The target was an OB-fold protein from Levilactobacillus.

Target sequence: MSLDDFIGNPERYEGKNIKTSGTVSYIQRESDNNTMDYVVLNNSDDSAATVTEIEVEDMHDNHITEGDNITVEGGGLTQTVKLHGKTLKSDIIVDSVIVN

Starting nanobody, numbered sequentially along the chain: QVQLVESGGGLVQAGGSLRLSCAASGFTYFVWRMEWYRQAPGKEREGVASINWFGHGTRYADSVKGRFTISRDNAKNTVYLQMNSLKPEDTAVYYCNVFAAEYGQFSRAYWGQGTQVTVSA

Folding the sequences together gives this model.
């Protein structure tokens, strides 16, 4: 599915498996209980973004860095969270990730 | 308030079976992943099994593959560990671990208090 469809309609995908792609624009690494990194994915024209939550092991195994285009599959959620000065209104809890 | 209540531990003879349960309550949004960890005396805590929301993507430690089965009941927010063909080396405290989202917050890991499993020769 397109990232734009998810970001524009996160309530329609709440608790559902979704597969989508985007460009990594920001990574916040958590030092406490260090199991998940918070990764911001932008749509193709950088007009919208979602937060994703990716296991540290998957981040390392796939060498994910800012600027990468990645495909994620996981659970879609409606959220309102603030990250790196931006308010993000959707989230994906990632089960699997690949770098395109 | 979030509560994780493990049950089903106990003393069992080698070759026997136990079924562990972990009931998760107090979550107001989404429980994505549920896991079992164990820790034997003098050893580091190790992952045993995990299961995601859809019941797919199960993972098992090599030492328990074919003997243990993880499952979950999403209506009850409860994860189970069916442990068959138990060996003395399975003796440990077994911990429930839950990843859950709350509205307005990132996902957090929650840990239970643990349940003792003792397998006698």
């Amino acid at each position: 599915m397109s990232l734009d469809d998810f970001i524009g309609n996160p309530e329609r995908y709440e608790g559902k498996n979704i597969k989508t792609s985007g460009t990594v624009s920001y990574i916040q690494r958590e030092s406490d209980n260090n199991t998940m990194d918070y990764v911001v994915l932008n749509n193709s024209d950088d007009s919208a973004a979602t937060v994703t939550e990716i296991e540290v092991e998957d981040m390392h195994d796939n060498h994910i860095t800012e600027g990468d285009n990645i495909t994620v599959e996981g659970g879609g959620l409606t959220q309102t969270v603030k990250l790196h000065g931006k308010t993000l209104k959707s989230d994906i809890i990632v089960d699997s990730v690949i770098v395109n | 308030q979030v509560q994780l209540v493990e049950s089903g531990g106990g003393l069992v003879q080698a070759g026997g079976s136990l079924r562990l349960s972990c009931a998760a309550s107090g979550f107001t949004y989404f429980v994505w992943r549920m896991e079992w960890y164990r820790q034997a005396p003098g050893k580091e805590r190790e992952g045993v099994a995990s299961i995601n929301w859809f019941g797919h993507g199960t993972r098992y430690a090599d030492s328990v593959k074919g003997r243990f089965t993880i499952s979950r009941d999403n209506a009850k927010n409860t994860v189970y560990l069916q442990m068959n063909s138990l060996k003395p080396e399975d003796t440990a405290v077994y911990y429930c671990n839950v990843f859950a989202a709350e509205y307005g917050q990132f996902s957090r890991a929650y840990w239970g208090q643990g349940t003792q499993v003792t397998v006698s020769a």

All structures were computed, and every statement about binding rests on a prediction for the interface rather than on a measurement.

The first variant carried F106S in CDR3, and the modelled interface deteriorated relative to the starting design, which remained the reference. Binder F106 had packed against target Y38, V51, V81 and L83. The variant could not be placed reliably on the target. In this background, a small polar side chain probably could not make up for the ring's contact with that largely hydrophobic patch.

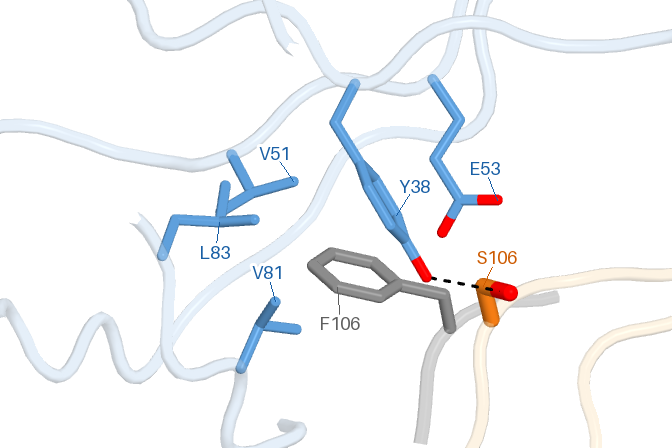
F106S is shown beside target Y38, V51, E53, V81 and L83, with the old side chain in gray, the new one in orange and target residues in blue. Throughout, dashed lines are the polar contacts of just the one model drawn; the text goes by what most predictions agree on, which may be fewer bonds.

F30S, W53K and G104N together were predicted to be damaging. In the reference, F30 of CDR1 lay against target G15, L77 and I93, W53 of CDR2 hydrogen-bonded to the backbone of target G15, and the backbone of G104 in CDR3 bonded to target Q79. No dependable binding mode emerged, and with all three loops altered, the loss could not be assigned to one mutation.

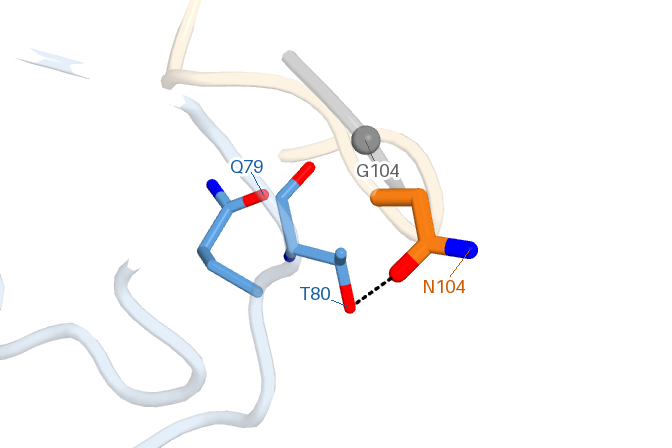
G104N is shown near target Q79 and T80.

When N52R in CDR2 was combined with F106S, the modelled interface deteriorated. Binder N52 had hydrogen-bonded to target D95, and F106 had covered the patch around target Y38. The variant's placement was uncertain. Because F106S had been unfavorable alone, the result said little about arginine at position 52.

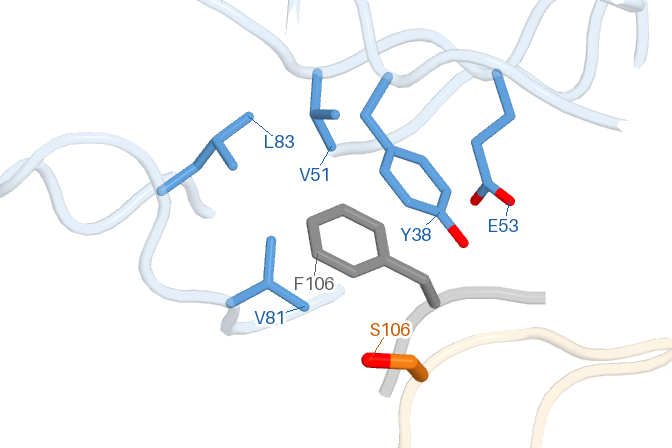
F106S is shown with target Y38, V51, E53, V81 and L83, the variant being superimposed on the earlier design's pose.

A109Q in CDR3 was predicted to be tolerated, with essentially no change, and was not retained. Binder A109 only grazed target N33, so there was little to lose. The model was too uncertain to show whether the longer glutamine found a partner.

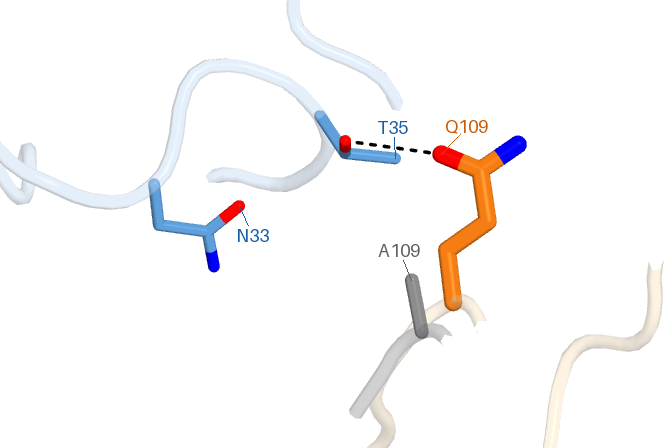
A109Q is shown next to target N33 and T35.

With Y29R and F30H in CDR1 and F99L in CDR3, the modelled interface improved, and this variant became the reference. Binder Y29 had hydrogen-bonded to target E14 and packed against E14 and L77. R29 instead formed a salt bridge with E14, kept the bond to the backbone of target T78 and added one to its side chain. Binder H30 retained contact with target G15 but not L77 or I93, while L99 rested on target M36 as F99 had. Binder W32 also gained packing on target G15 and L77, and binder R33 bonded to the backbone of target V94. Charge pairing and repacking may both have helped, but no mutation was isolated.

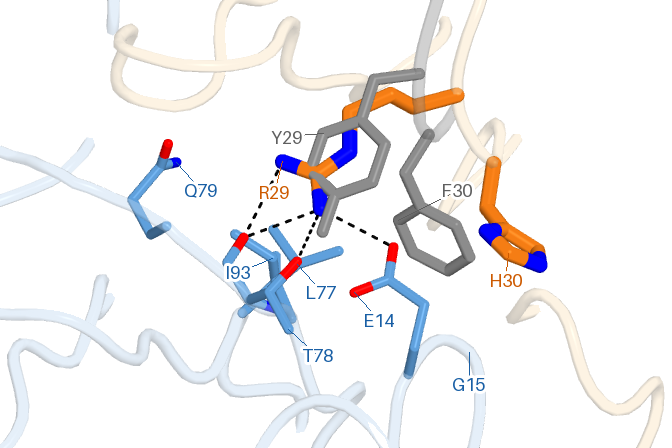
Y29R and F30H are shown among target E14, G15, L77, T78, Q79 and I93.

The CDR3 mutations L99D, Y103G and S107N were predicted to be severely damaging. Binder L99 had packed on target M36, Y103 had only brushed target E14, T78 and Q79, and S107 had bonded to target E53 through both backbone and hydroxyl. No reliable pose was obtained. Aspartate plausibly suited neither the methionine nor the acidic surroundings, although the other two mutations could also have been responsible.

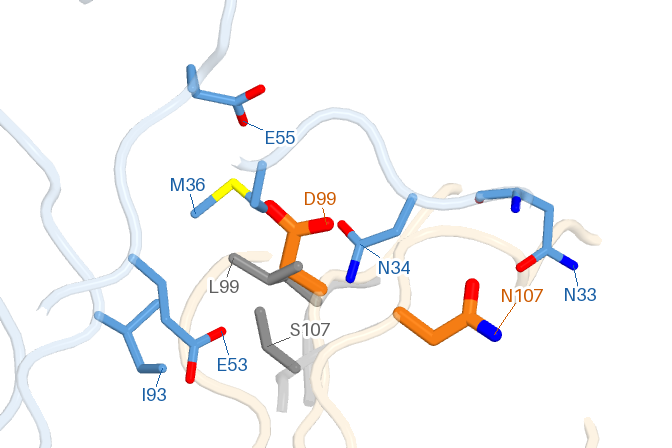
S107N and L99D are shown with target N33, N34, M36, E53, E55 and I93, the variant being overlaid on the earlier design's pose.

Y103H alone made the modelled interface deteriorate sharply, and the binder's position became uncertain. The marginal contacts of binder Y103 with target E14, T78 and Q79 did not explain so large an effect. The residue may instead have influenced the conformation of CDR3.

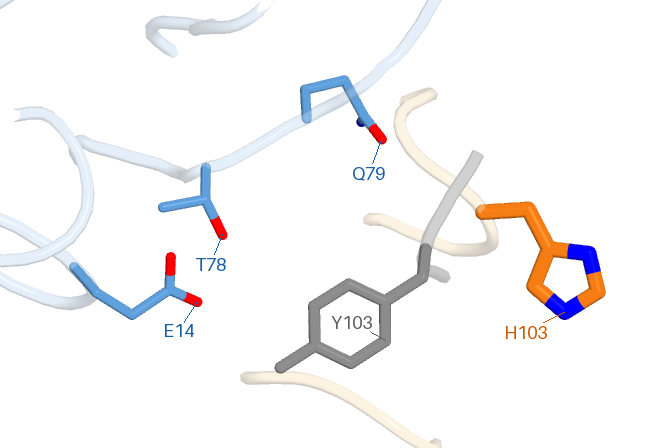
Y103H is shown near target E14, T78 and Q79, with the variant laid onto the earlier design's pose.

Pairing N52R with A109Q was predicted to be advantageous, and both were carried into the reference. Where binder N52 had only bonded to target D95, R52 packed against target E55 and D95, bonded to the D95 backbone and formed a salt bridge with D58 in a target helix. Binder Q109 hydrogen-bonded to target T35. Binder F54 gained contacts with target G74 and D95, whereas binder R33 lost its links to target V94 and D95, and binder W32 left target G15. A long cationic side chain appeared well suited to this acidic cluster, but neither mutation was tested alone in this background.

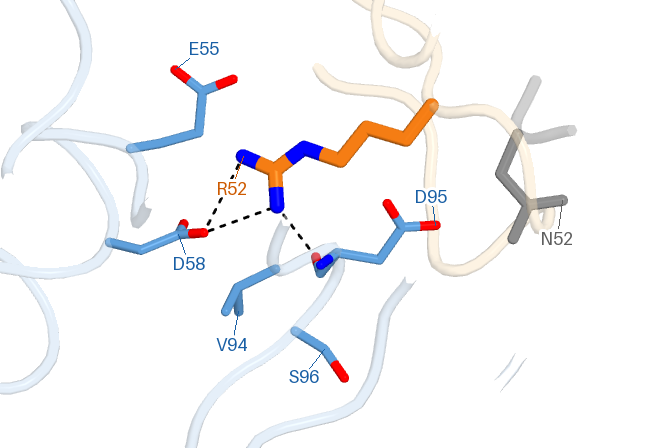
N52R is shown with target E55, D58, V94, D95 and S96.

The modelled interface deteriorated markedly with R29Y, W53S and Q105P, and no trustworthy complex was obtained. In the reference, binder R29 formed a salt bridge with target E14, W53 made only slight contact with target D95, and the backbone of Q105 bonded to target Q79. Proline lacks an amide hydrogen and restricts the backbone, so it may have disturbed that last contact, though its effect was not separated from the others.

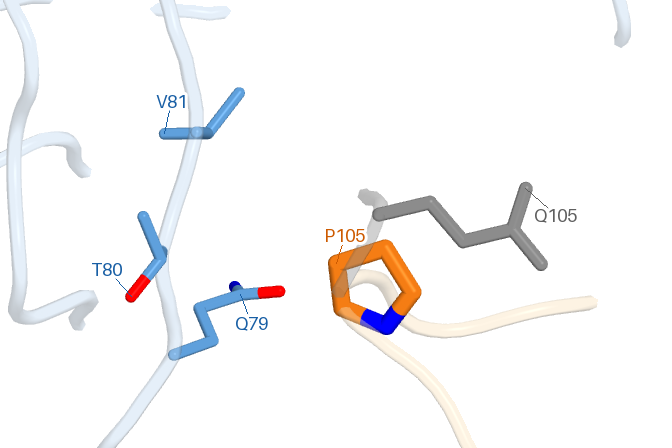
Q105P is shown alongside target Q79, T80 and V81.

F54L in CDR2 improved the modelled interface and was added to the reference. Binder F54 had packed on target K16, N17, G74, G75 and D95. L54 packed on N17, E73 and D95 and kept the backbone hydrogen bond to D95. The backbone of binder W53 now also bonded to target D95, and binder R29 regained its bond to the target T78 side chain. Meanwhile, binder H56 lost its bonds to target E73 and D95, and binder A101 its packing on target L77. The smaller leucine may have let CDR2 settle more favorably against these strands.

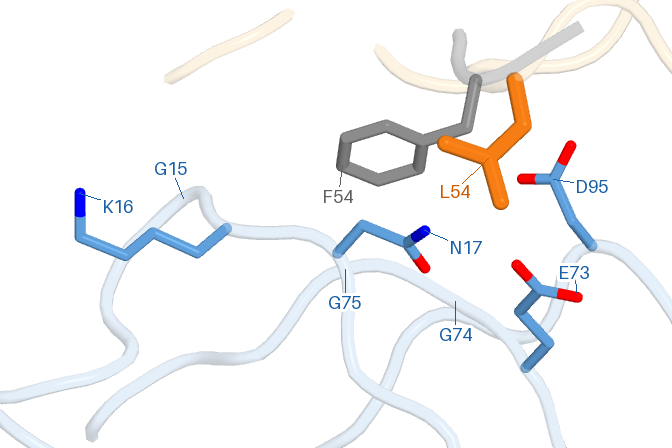
F54L is shown among target G15, K16, N17, E73, G74, G75 and D95.

R29Y, F106S and R108K together were predicted to be highly damaging. Binder Y29 hydrogen-bonded to target E14 and packed on E14 and L77, but lacked the arginine's salt bridge and its bonds to target T78. Binder S106 scarcely reached target D32, Y38 and Q79, whereas F106 had packed on target Y38, V51, E53 and V81. Neither residue at binder position 108 made a persistent contact. The backbone bond from binder G104 to target Q79 also disappeared. New links from binder R52 to target E55 and binder Q109 to target N33 apparently did not offset the weaker hold of CDR3.

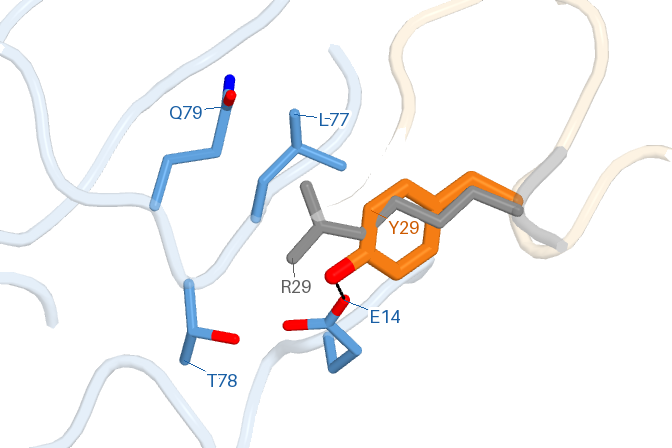
R29Y is shown with target E14, L77, T78 and Q79.

With R29Y, Y103P and F106S, the modelled interface improved, giving a new reference. Binder Y29 again exchanged the salt bridge for a hydrogen bond to target E14, and packed on target E14, G15 and L77. Binder P103 had no lasting target contact, and G104 again lost its bond to target Q79. This time, however, binder S106 packed on and hydrogen-bonded to target Y38, and its backbone bonded to Q79. Binder S107 gained a bond to target N33, and binder W32 traded packing on target L77 for a bond to the backbone of target I93. The preceding variant differed only in having Y103 and K108 rather than P103 and R108. Proline may therefore have shaped CDR3 so that serine could engage the target, although keeping R108 could also have mattered.

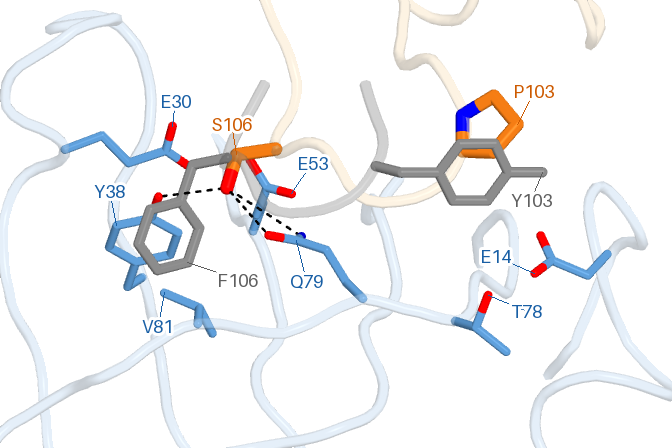
F106S and Y103P are shown with target E14, E30, Y38, E53, T78, Q79 and V81.

H30Y in CDR1 with A101S in CDR3 caused a large deterioration of the modelled interface. Binder H30 had lightly contacted target G15, and A101 target L77 and I93. In a shifted pose, binder Y30 bonded to target E14 and packed on L77, while S101 had no steady partner. Binder Y29 lost its contacts with target E14 and G15, despite gains elsewhere by binder W32, R52 and W53. The new tyrosine may have displaced its neighbor, but A101S could not be excluded as a cause.

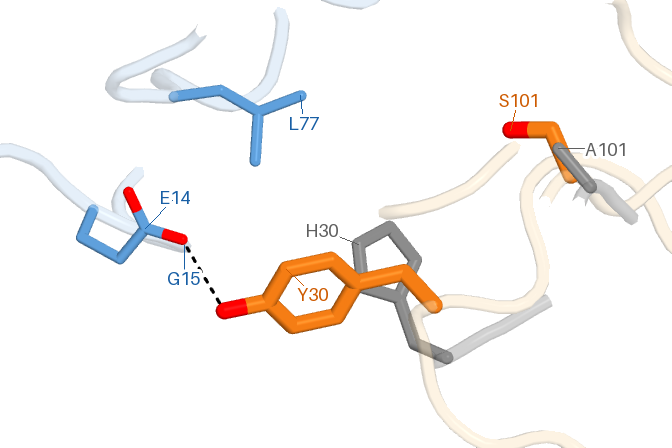
H30Y and A101S are shown near target E14, G15 and L77, with the old binder superimposed on the new pose.

Y29I, L54G and S107H were predicted to be strongly damaging, and the variant had no well-defined pose. Binder Y29 had bonded to target E14, L54 had packed on target N17, E73 and D95, and S107 had bonded to target N33 and E53. Isoleucine offers no hydrogen-bonding side chain, glycine no side-chain packing, and histidine is much bulkier than serine, so any of them could have contributed.

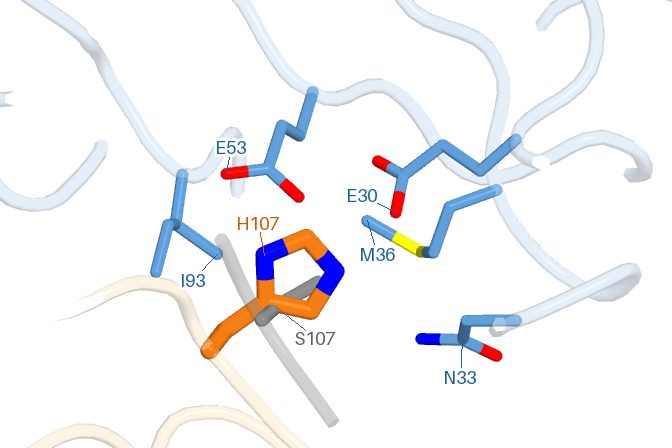
S107H is shown with target E30, N33, M36, E53 and I93, the variant being laid onto the earlier design's pose.

The modelled interface also deteriorated greatly with Y29S, G104Y and S107F. Binder Y29 had covered target E14, G15 and L77, G104 had lain just within reach of target T78 and Q79, and S107 had bonded to target N33 and E53. With no reliable placement, the cause remained unresolved. Serine may have been too short at position 29, or the two new rings may have crowded CDR3.

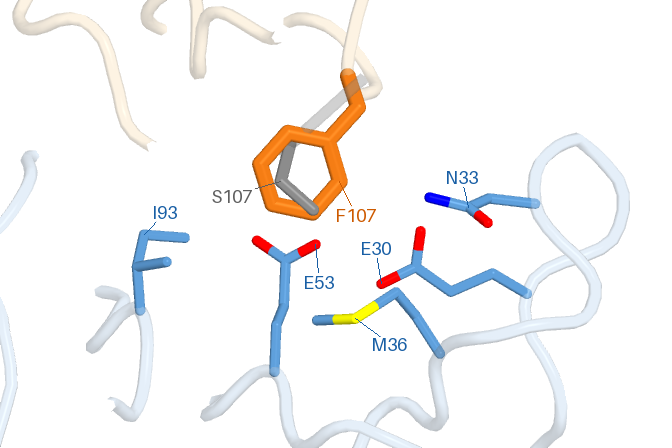
S107F is shown near target E30, N33, M36, E53 and I93.

R52K, S106Y and Q109V were predicted to be damaging and were not retained. Binder K52 kept the salt bridge to target D58 and the bond to the D95 backbone, but packed on D95 rather than E55. Binder Y106 packed on target Y38, V51, E53 and V81 without the serine's bonds to Y38 and Q79. Binder V109 only skimmed target T35, whereas Q109 had bonded to target N33. The bonds from binder W32 to target I93 and binder S107 to target N33 were also lost. Added packing and a new salt bridge from binder R59 to target D58 apparently did not compensate.

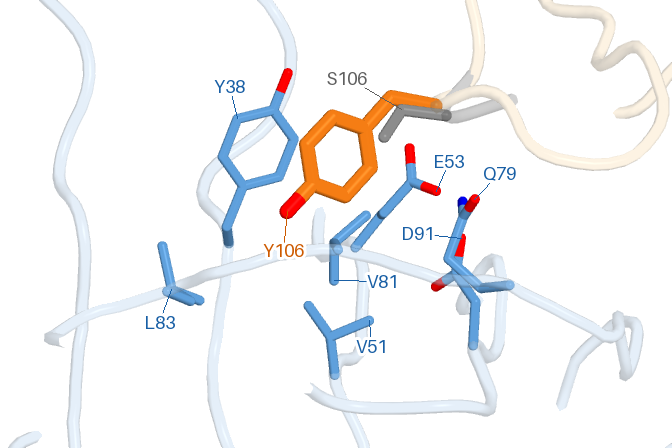
S106Y is shown among target Y38, V51, E53, Q79, V81, L83 and D91.

The best design overall was the variant obtained with R29Y, Y103P and F106S. It differed from the start by F30H, N52R, F54L, F99L, Y103P, F106S and A109Q, and its confidently modelled interface was predicted to be far better.

Final sequence: QVQLVESGGGLVQAGGSLRLSCAASGFTYHVWRMEWYRQAPGKEREGVASIRWLGHGTRYADSVKGRFTISRDNAKNTVYLQMNSLKPEDTAVYYCNVLAAEPGQSSRQYWGQGTQVTVSA

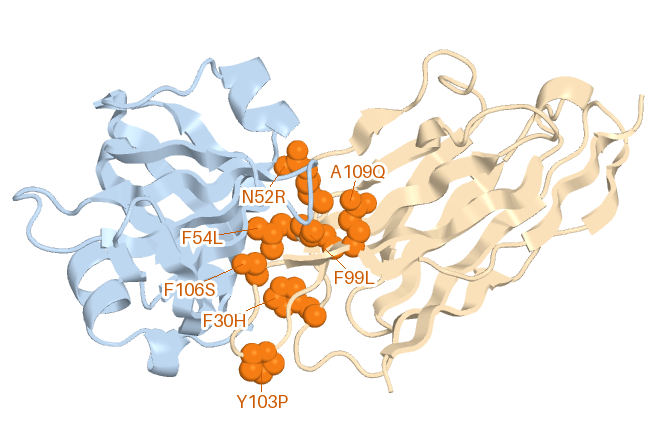
The whole final complex is shown with the target in pale blue, the binder in pale orange and side chains that differ from the start as orange spheres.

Overall, the predictions favored positive charge facing the target's acidic E55, E57 and D58, supplied by binder R33, R59 and R52, respectively. They favored leucine over phenylalanine at binder position 54, with the backbones of W53 and L54 bonded to target D95. Nonpolar contact came from binder W32 at target G75 and I93, binder W53 at target N17, G74 and G75, and binder L99 at target M36. Binder position 29 fared best with a long side chain able to bond to target E14, either tyrosine or arginine depending on context.

In CDR3, the predictions favored serine at 107 for target E53 and N33, glutamine at 109 for N33, and a backbone bond to target Q79. Position 106 needed to engage target Y38, through phenylalanine or, in the design with P103, through serine. Histidine at 103 and F106S alone were unfavorable. Aspartate at 99, proline at 105, tyrosine at 30, glycine at 54 and larger residues at 104 or 107 also appeared best avoided, although these were tested only in combinations.